Client: My target is an SsgA family sporulation and cell division regulator from Streptomyces: MSWDVILLRLPDDVTSVQEIPANYTPDPLGRRHDVLAAVTQAVPDVDLSDPAWGELSGPTWSIELNIGSEDPVDSVMLHIRGSGDDVLTPVLRLAEALRCKALDCAEGDLITPGQTSGWHAFQQFRDRVVGPSQ

The starting design is a 70-residue minibinder: MNKKDRPVYLFKIVGFKIIARAQSIVSPDDTESLKRIEEIRQQLKEANSEKSARNTILALIVLLRKIKSQ

The predicted pose of the binder on its target:
């Protein structure tokens, strides 16, 4: 069971999902080779041996990066597993490097340094259903 | 599954999770949100590109936040 986060190009002045128009269509994140370079620069330990599907591991967590095969790249989905707040560092670095916003697909919120409660809510939910992640 | 289709398939899995969440909390009297959920569910089933699947994910996130705010 993963915590899913989508990286999307939204206007810089958007501070909540409520501000996003219902039919808004984001611009692409960029050309594929530029996106791959930005990902590697933001998280140098990422495994892009399959460039459509990145893998990044920490001590207690993992991230799969669904970059896809299209050019330009419209979005990146992160599938996050494990535990601990350390995983939020690469999430926020990726959003900054791609000049985009990170959206919590479970709670429907923007993820910022000041708003990370969705990750904690997901861990608590998962622990009730399947037990603590190990 | 076709390797070319894997990213779209995985976006669809995430989209259906969001739909299930929205369905679990939406009021049965909120006919507009119920209608919108079904419209997006159909769009998600028919999505055949990363771009169209991504657009449905964003629409679902916006709808989920609206439902939670009621």
């Amino acid at each position: 069971m993963s915590w899913d986060v989508i990286l999307l190009r939204l206007p810089d002045d958007v501070t909540s999902v409520q501000e996003i128009p219902a039919n808004y269509t984001p611009d692409p994140l960029g050309r594929r080779h530029d996106v791959l370079a930005a990902v590697t620069q933001a998280v140098p330990d990422v495994d892009l041996s399959d460039p459509a599907w990145g893998e990044l591991s920490g001590p207690t967590w993992s991230i799969e990066l669904n970059i896809g095969s299209e050019d330009p790249v419209d979005s990146v989905m992160l599938h996050i597993r494990g535990s601990g707040d350390d995983v939020l560092t690469p999430v926020l670095r990726l959003a900054e490097a791609l000049r985009c916003k990170a959206l919590d697909c479970a709670e429907g919120d923007l993820i910022t340094p000041g708003q990370t409660s969705g990750w904690h809510a997901f861990q608590q939910f998962r622990d009730r259903v399947v037990g603590p992640s190990q | 599954m076709n390797k070319k289709d894997r990213p779209v398939y995985l976006f669809k899995i995430v989209g259906f999770k969001i739909i299930a969440r929205a369905q679990s909390i939406v009021s049965p009297d909120d006919t507009e949100s119920l209608k919108r959920i079904e419209e997006i569910r159909q769009q998600l089933k028919e999505a055949n590109s990363e771009k169209s699947a991504r657009n449905t994910i964003l629409a679902l996130i916006v709808l989920l936040r609206k439902i939670k705010s009621q």

How does it sit on the target?

Consultant: The structures and binding effects here are all predictions, so experiments might show something different. The binder docks through its first and third helices. On helix 1, Leu10, Phe11, Val14 and Ile18 cover the target's Trp53, Met77 and Cys105. On helix 3, Ile57, Leu58, Ile61 and Val62 meet a hydrophobic surface that includes target Ile6, Leu8, Val17 and Ile20. Around these, the binder's lysines and arginines pair with target Asp4, Asp74, Glu107 and Asp109.

Client: What happens to binding if we go with Ile18Tyr in the binder?

Consultant: It is predicted to weaken. Ile18, on helix 1, rests against target Cys105. Tyrosine keeps that contact, reaches target Ala106 and hydrogen-bonds to Asp4, but the binder's Val14 loses touch with Cys105. The ring may disturb the neighboring packing.

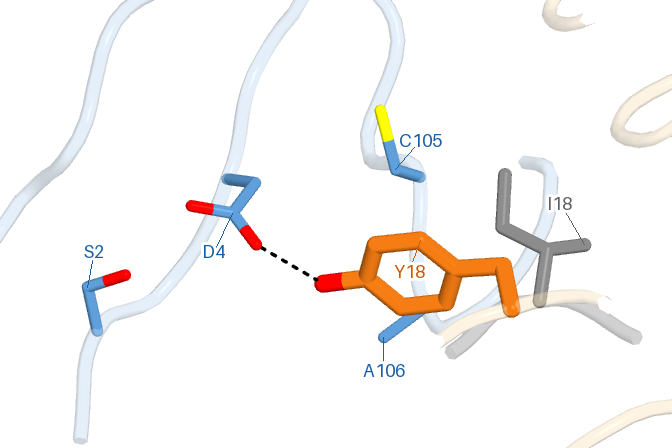
Ile18Tyr, with the old side chain in gray, the new one in orange, and target Asp4, Cys105 and Ala106 in blue. In every panel, a dashed line is a polar contact in that particular model; the text goes by what most predictions agree on, which may be fewer bonds.

Client: Were the binder to carry Phe11Tyr, how would it fare?

Consultant: Likely better than the start. This helix 1 ring still lies on target Met77, and the added hydroxyl hydrogen-bonds to Ser75, which may help a large ring settle beside polar groups. This mutant becomes the parent sequence, the one that new substitutions build on.

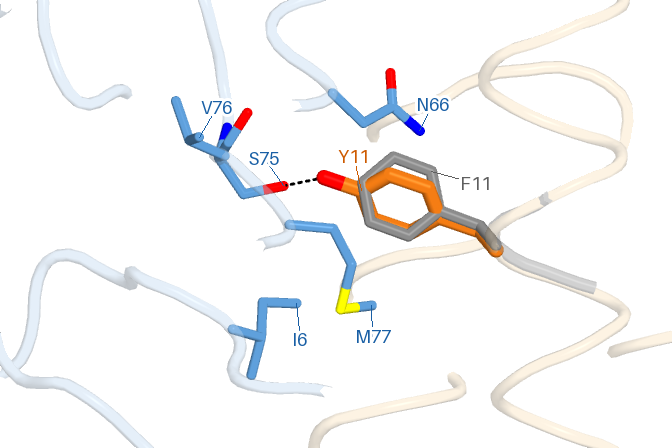
Phe11Tyr with target Ser75 and Met77.

Client: Does Val14Lys weaken or strengthen the association?

Consultant: It weakens it greatly in the prediction. Val14, on helix 1, fits against target Asp4, Met77 and Cys105. Lysine gains a salt bridge to Asp4 and a hydrogen bond to target Ser2, but leaves Cys105. Putting a long, charged chain in a partly hydrophobic spot probably costs more than those bonds repay.

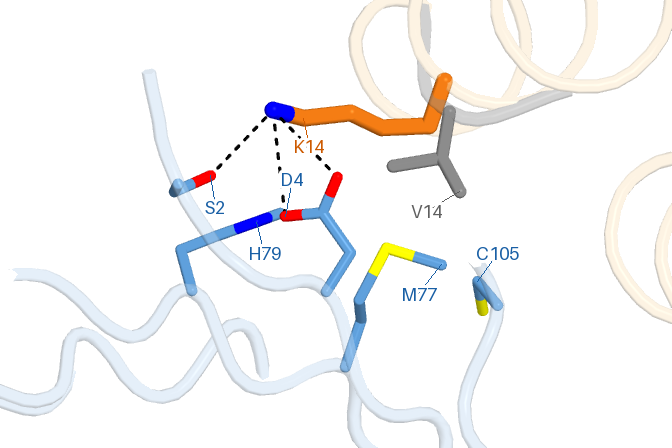
Val14Lys among target Ser2, Asp4, Met77 and Cys105.

Client: What happens with Arg21Phe?

Consultant: Predicted binding gets weaker. Arg21, on helix 1, forms a salt bridge with target Glu107 and a hydrogen bond to the Ala106 backbone. Phenylalanine can make neither and only grazes Ala106, so this acidic edge seems to prefer a positive partner.

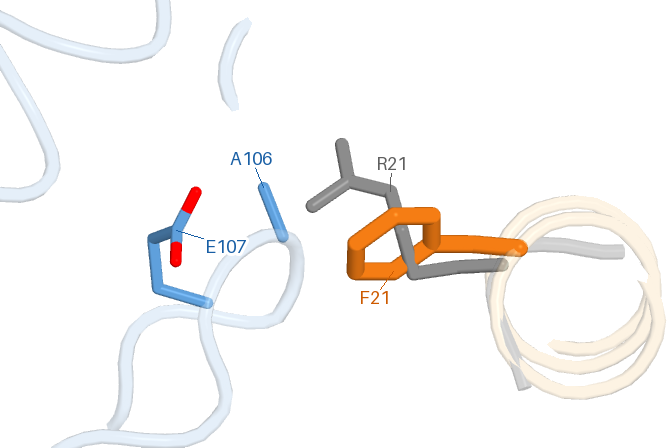
Arg21Phe beside target Ala106 and Glu107.

Client: How would Lys51Asn fare against the parent sequence?

Consultant: Likely worse. Both residues touch target Asp74 from helix 3, and the mutant adds a hydrogen bond from its backbone to target Glu70. The contacts give no clear cause, though removing a positive charge near two acids may matter.

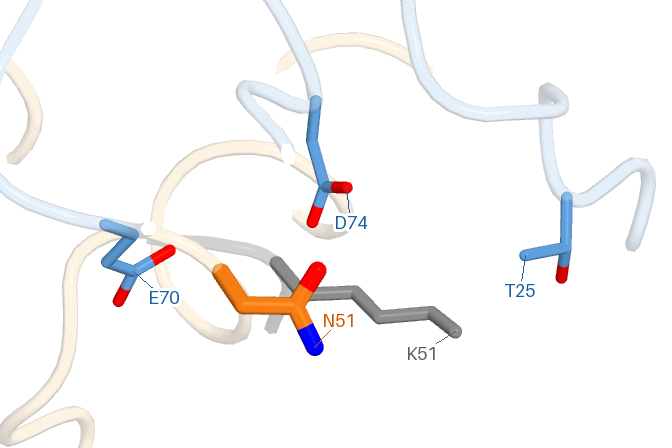
Lys51Asn near target Glu70 and Asp74.

Client: Does Arg54Tyr weaken or strengthen binding?

Consultant: It is expected to weaken it. Tyrosine preserves this helix 3 position's packing against target Leu8, Pro26, Asp74 and Ser75. However, arginine's salt bridge to Asp74 and its hydrogen bonds to the Pro26 and Asp74 backbones disappear, a plausible cost in this parent sequence.

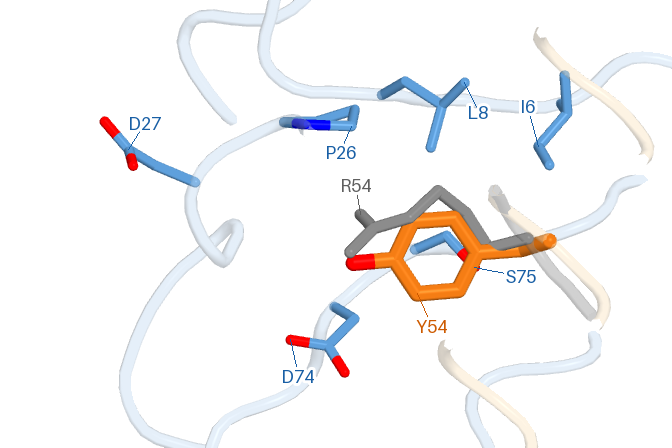
Arg54Tyr with target Leu8, Pro26, Asp74 and Ser75.

Client: What if we go with Arg65Asn?

Consultant: Predicted binding is roughly unchanged. Late in helix 3, the salt bridge to target Asp109 gives way to hydrogen bonds with Gln18 and Asp109, while the binder's Lys68 takes over the charge pairing. The exchange appears even, and Arg65 stays.

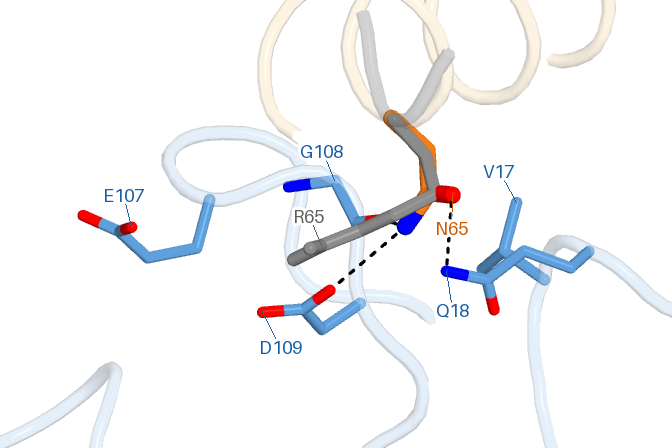
Arg65Asn with target Val17, Gln18 and Asp109.

Client: Were the binder to carry Ile57Met, how would it compare?

Consultant: Likely far worse. Ile57, on helix 3, touches target Ile6, and methionine extends to Met77 and Cys105 as well. Elsewhere, though, the binder loses packing against target Gly68, Glu70 and Asp74. The longer chain may shift how the helices sit.

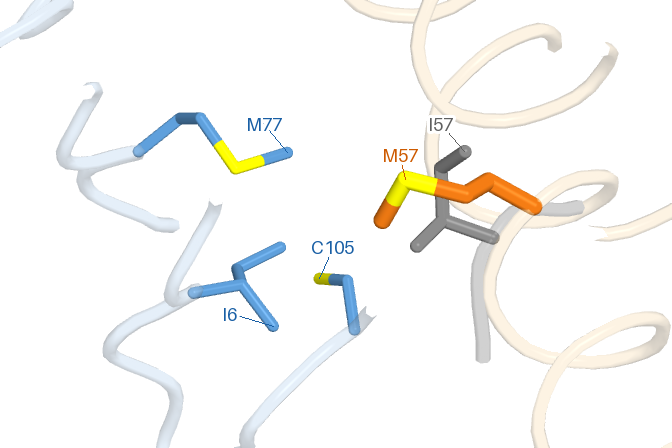
Ile57Met against target Ile6, Met77 and Cys105.

Client: Does Leu10Met weaken or strengthen the association?

Consultant: It strengthens it, as modelled. Methionine keeps this helix 1 position on target Trp53 and also reaches His79, perhaps because an unbranched, flexible chain follows the surface better. The binder's Arg6 also gains a salt bridge with target Asp50. Met10 joins Tyr11 in the parent sequence.

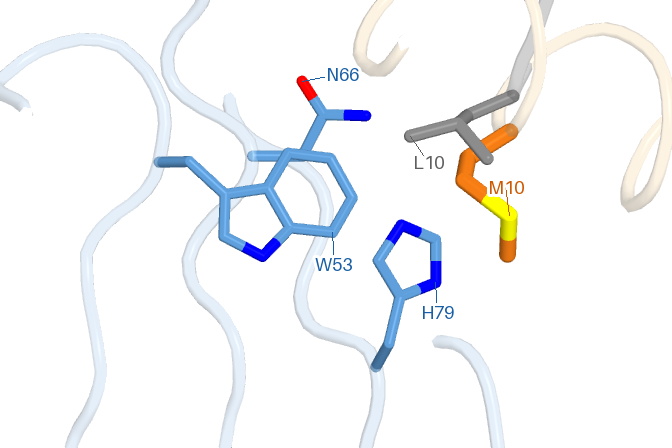
Leu10Met beside target Trp53 and His79.

Client: What happens to binding with Tyr11Asp?

Consultant: It is predicted to improve. The ring's contacts with target Ile6, Ser75 and Met77 go, and aspartate hydrogen-bonds to Asn66. The binder's Arg54 gains hydrogen bonds to target Asn66 and Ser75, possibly using the vacated room, although Met10 slips off target His79. The parent sequence now carries Met10 and Asp11.

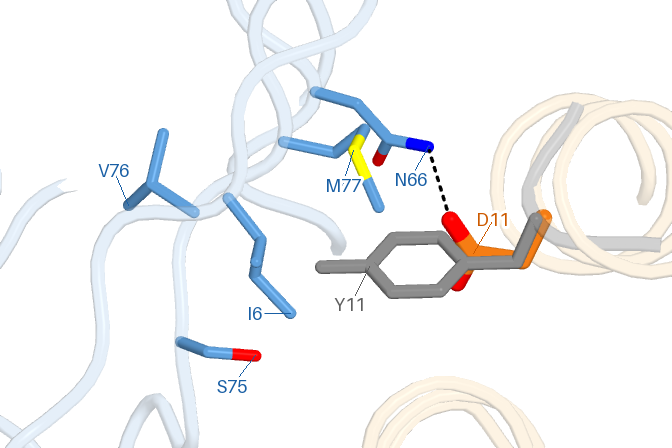
Tyr11Asp with target Ile6, Asn66, Ser75 and Met77.

Client: How would Arg65Asn fare on this new parent sequence?

Consultant: Likely on par with it. Asparagine again hydrogen-bonds to target Gln18 and Asp109, and the binder's Lys68 again supplies the salt bridge, apparently compensating. The substitution is not kept.

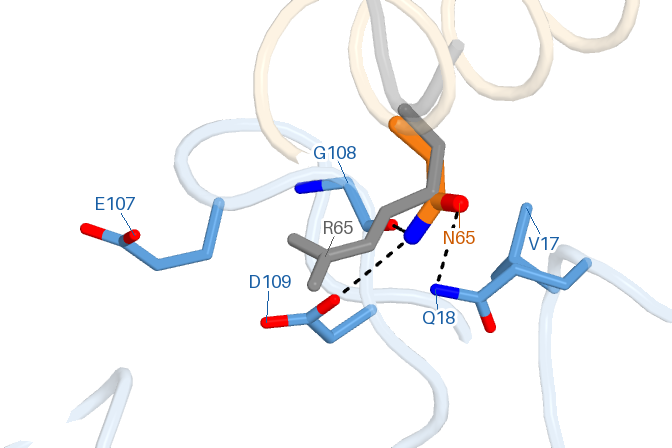
Arg65Asn near target Gln18, Gly108 and Asp109.

Client: Does Arg54Met tighten or loosen binding?

Consultant: Neither, by prediction. Arg54 now hydrogen-bonds to target Asn66 and Ser75 and lies against Val76 and Met77. Methionine instead settles against target Leu8, Pro26, Asp74 and Ser75, and that packing may offset the lost bonds.

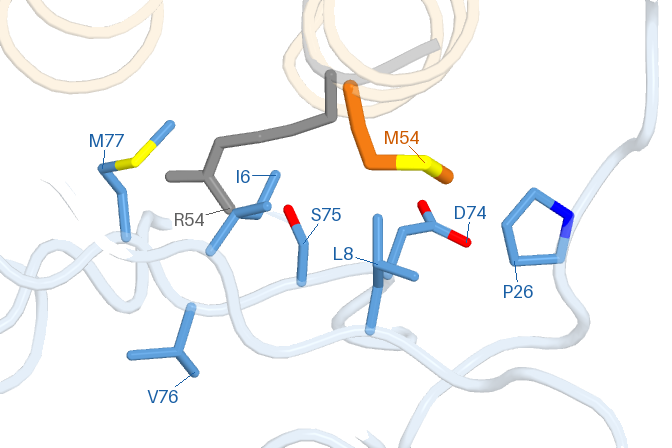
Arg54Met among target Leu8, Pro26, Asp74 and Ser75.

Client: And if we go with Arg54Lys?

Consultant: Little changes in computed binding. Lysine retains the charge and touches target Ile6 and Ser75, but makes none of arginine's hydrogen bonds. That suggests those bonds bring little net benefit here.

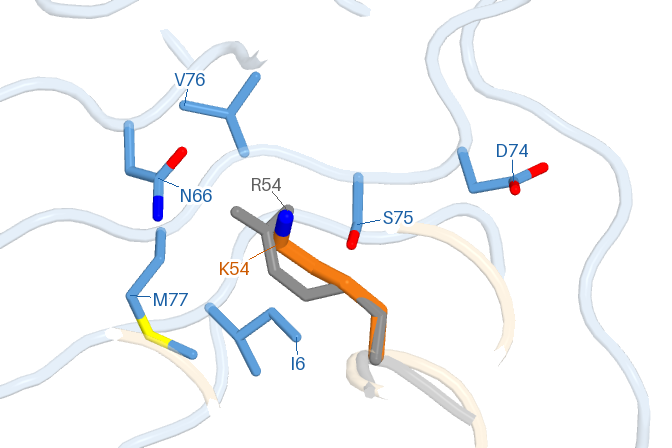
Arg54Lys with target Ile6, Asn66 and Ser75.

Client: How would an Arg54Ile mutant do?

Consultant: Probably about as well as the parent sequence. Isoleucine also contacts target Ile6 and Ser75, with no charge or side-chain hydrogen bonds, so a positive residue seems optional in this setting.

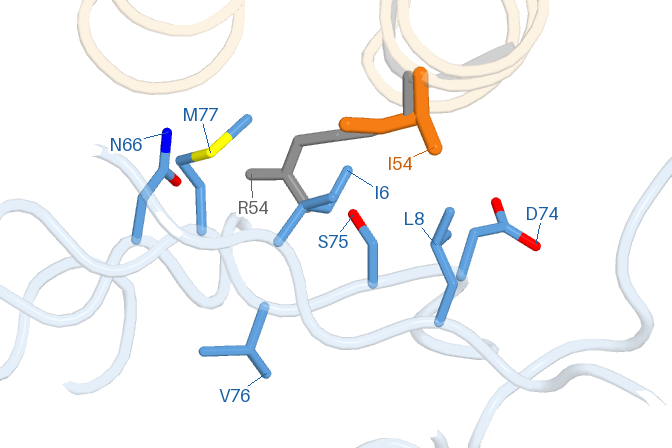
Arg54Ile beside target Ile6 and Ser75.

Client: Does Asp11Leu weaken or strengthen the association?

Consultant: It is predicted to do neither. Leucine trades the hydrogen bond to target Asn66 for hydrophobic contact with Met77. Since such different side chains tie, aspartate's advantage over tyrosine may come more from shedding the ring than from adding charge. Asp11 stays.

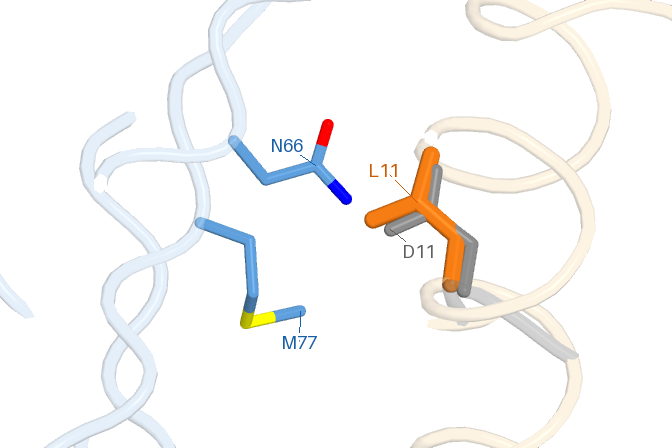
Asp11Leu with target Asn66 and Met77.

Client: What does Arg54Glu do to binding?

Consultant: Nothing much, in the prediction. Glutamate hydrogen-bonds to target Ser75 while sitting close to the similarly charged Asp74. Even a charge reversal is tolerated, but without a gain, Arg54 remains.

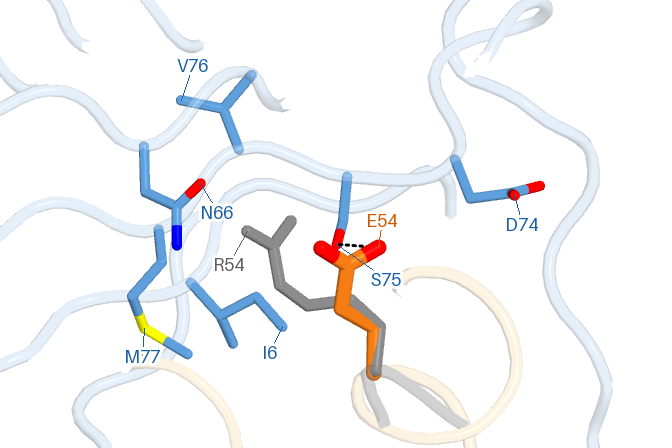
Arg54Glu near target Asp74 and Ser75.

Client: Were the binder to carry Val14Phe, how would it fare?

Consultant: Likely worse than the parent sequence. Phenylalanine touches target Asp4, Met77 and Cys105 just as valine does, but the binder's Lys17, Ile18 and Arg21 each lose an interaction. The ring may wedge that stretch of helix 1 away.

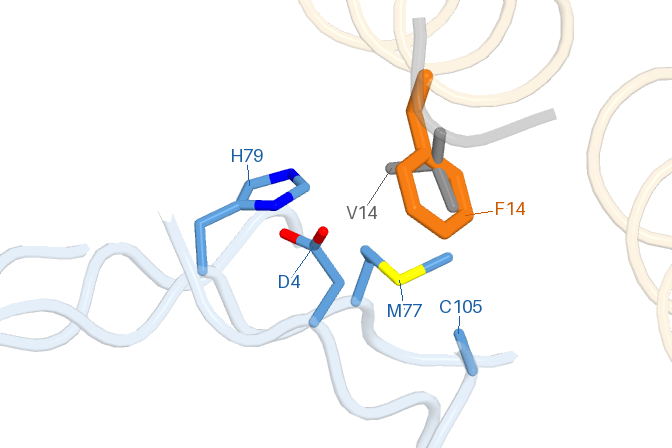
Val14Phe against target Asp4, Met77 and Cys105.

Client: Does Glu50Tyr weaken or strengthen binding?

Consultant: It weakens the modelled binding. Glu50, at the start of helix 3, hydrogen-bonds to the target's Ser69 and Glu70 despite the latter's like charge. Tyrosine bonds instead to the target backbone at Asn66, Ile67 and Ser75, and the binder's Lys51 loses its backbone bond to Glu70. The original hold on that loop seems more valuable.

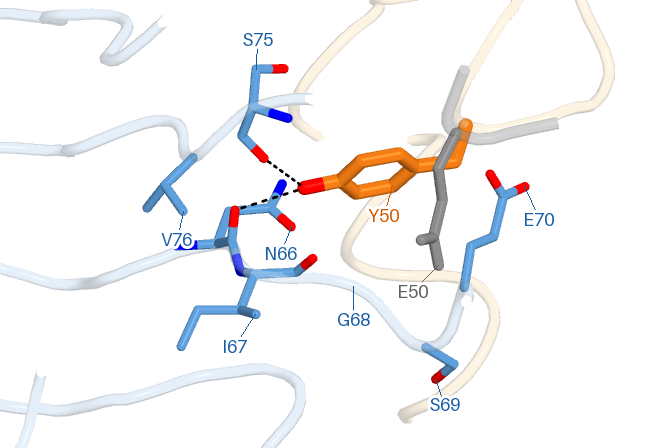
Glu50Tyr with target Asn66, Ile67, Ser69, Glu70 and Ser75.

Client: What happens if we go with Ser49Gln?

Consultant: Binding is expected to stay about the same. Either side chain in this binder loop only brushes target Glu70, leaving little to gain or lose.

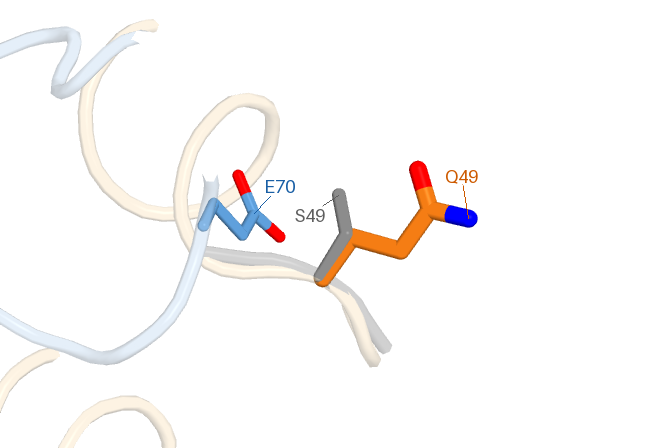
Ser49Gln beside target Glu70.

Client: Which design comes out best overall?

Consultant: The one carrying Leu10Met and Phe11Asp relative to the start: MNKKDRPVYMDKIVGFKIIARAQSIVSPDDTESLKRIEEIRQQLKEANSEKSARNTILALIVLLRKIKSQ

It is predicted to bind far better than the starting design, and its interface is modelled with confidence.

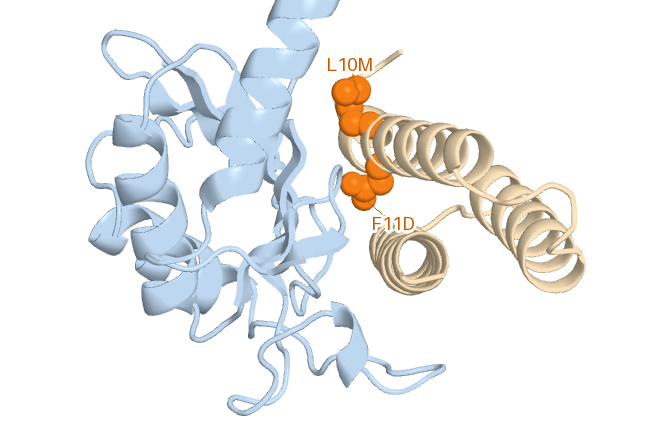
The final complex, with the target in pale blue, the binder in pale orange, and the changed side chains, Met10 and Asp11, as orange spheres.

Client: So what does this target want from a binder?

Consultant: The predictions favor two helices with compact hydrophobic residues at the center: binder Val14, Ile18 and Ile57, over target Met77 and Cys105. Nearby, they prefer methionine at binder position 10, against target Trp53, and aspartate or leucine over an aromatic ring at 11. The binder's Leu58, Ile61 and Val62 extend the packing, though no mutant tests them.

At the rim, they favor binder Arg21 by target Glu107, binder Lys51 by target Asp74, and binder Glu50 on the target's Ser69 loop. Binder position 49 accepts glutamine and 65 accepts asparagine. Position 54 is permissive once Met10 and Asp11 are present, although tyrosine there does worse in an earlier parent sequence. Above all, the predictions argue against longer or bulkier side chains at 14, 18 and 57, even when they offer new contacts.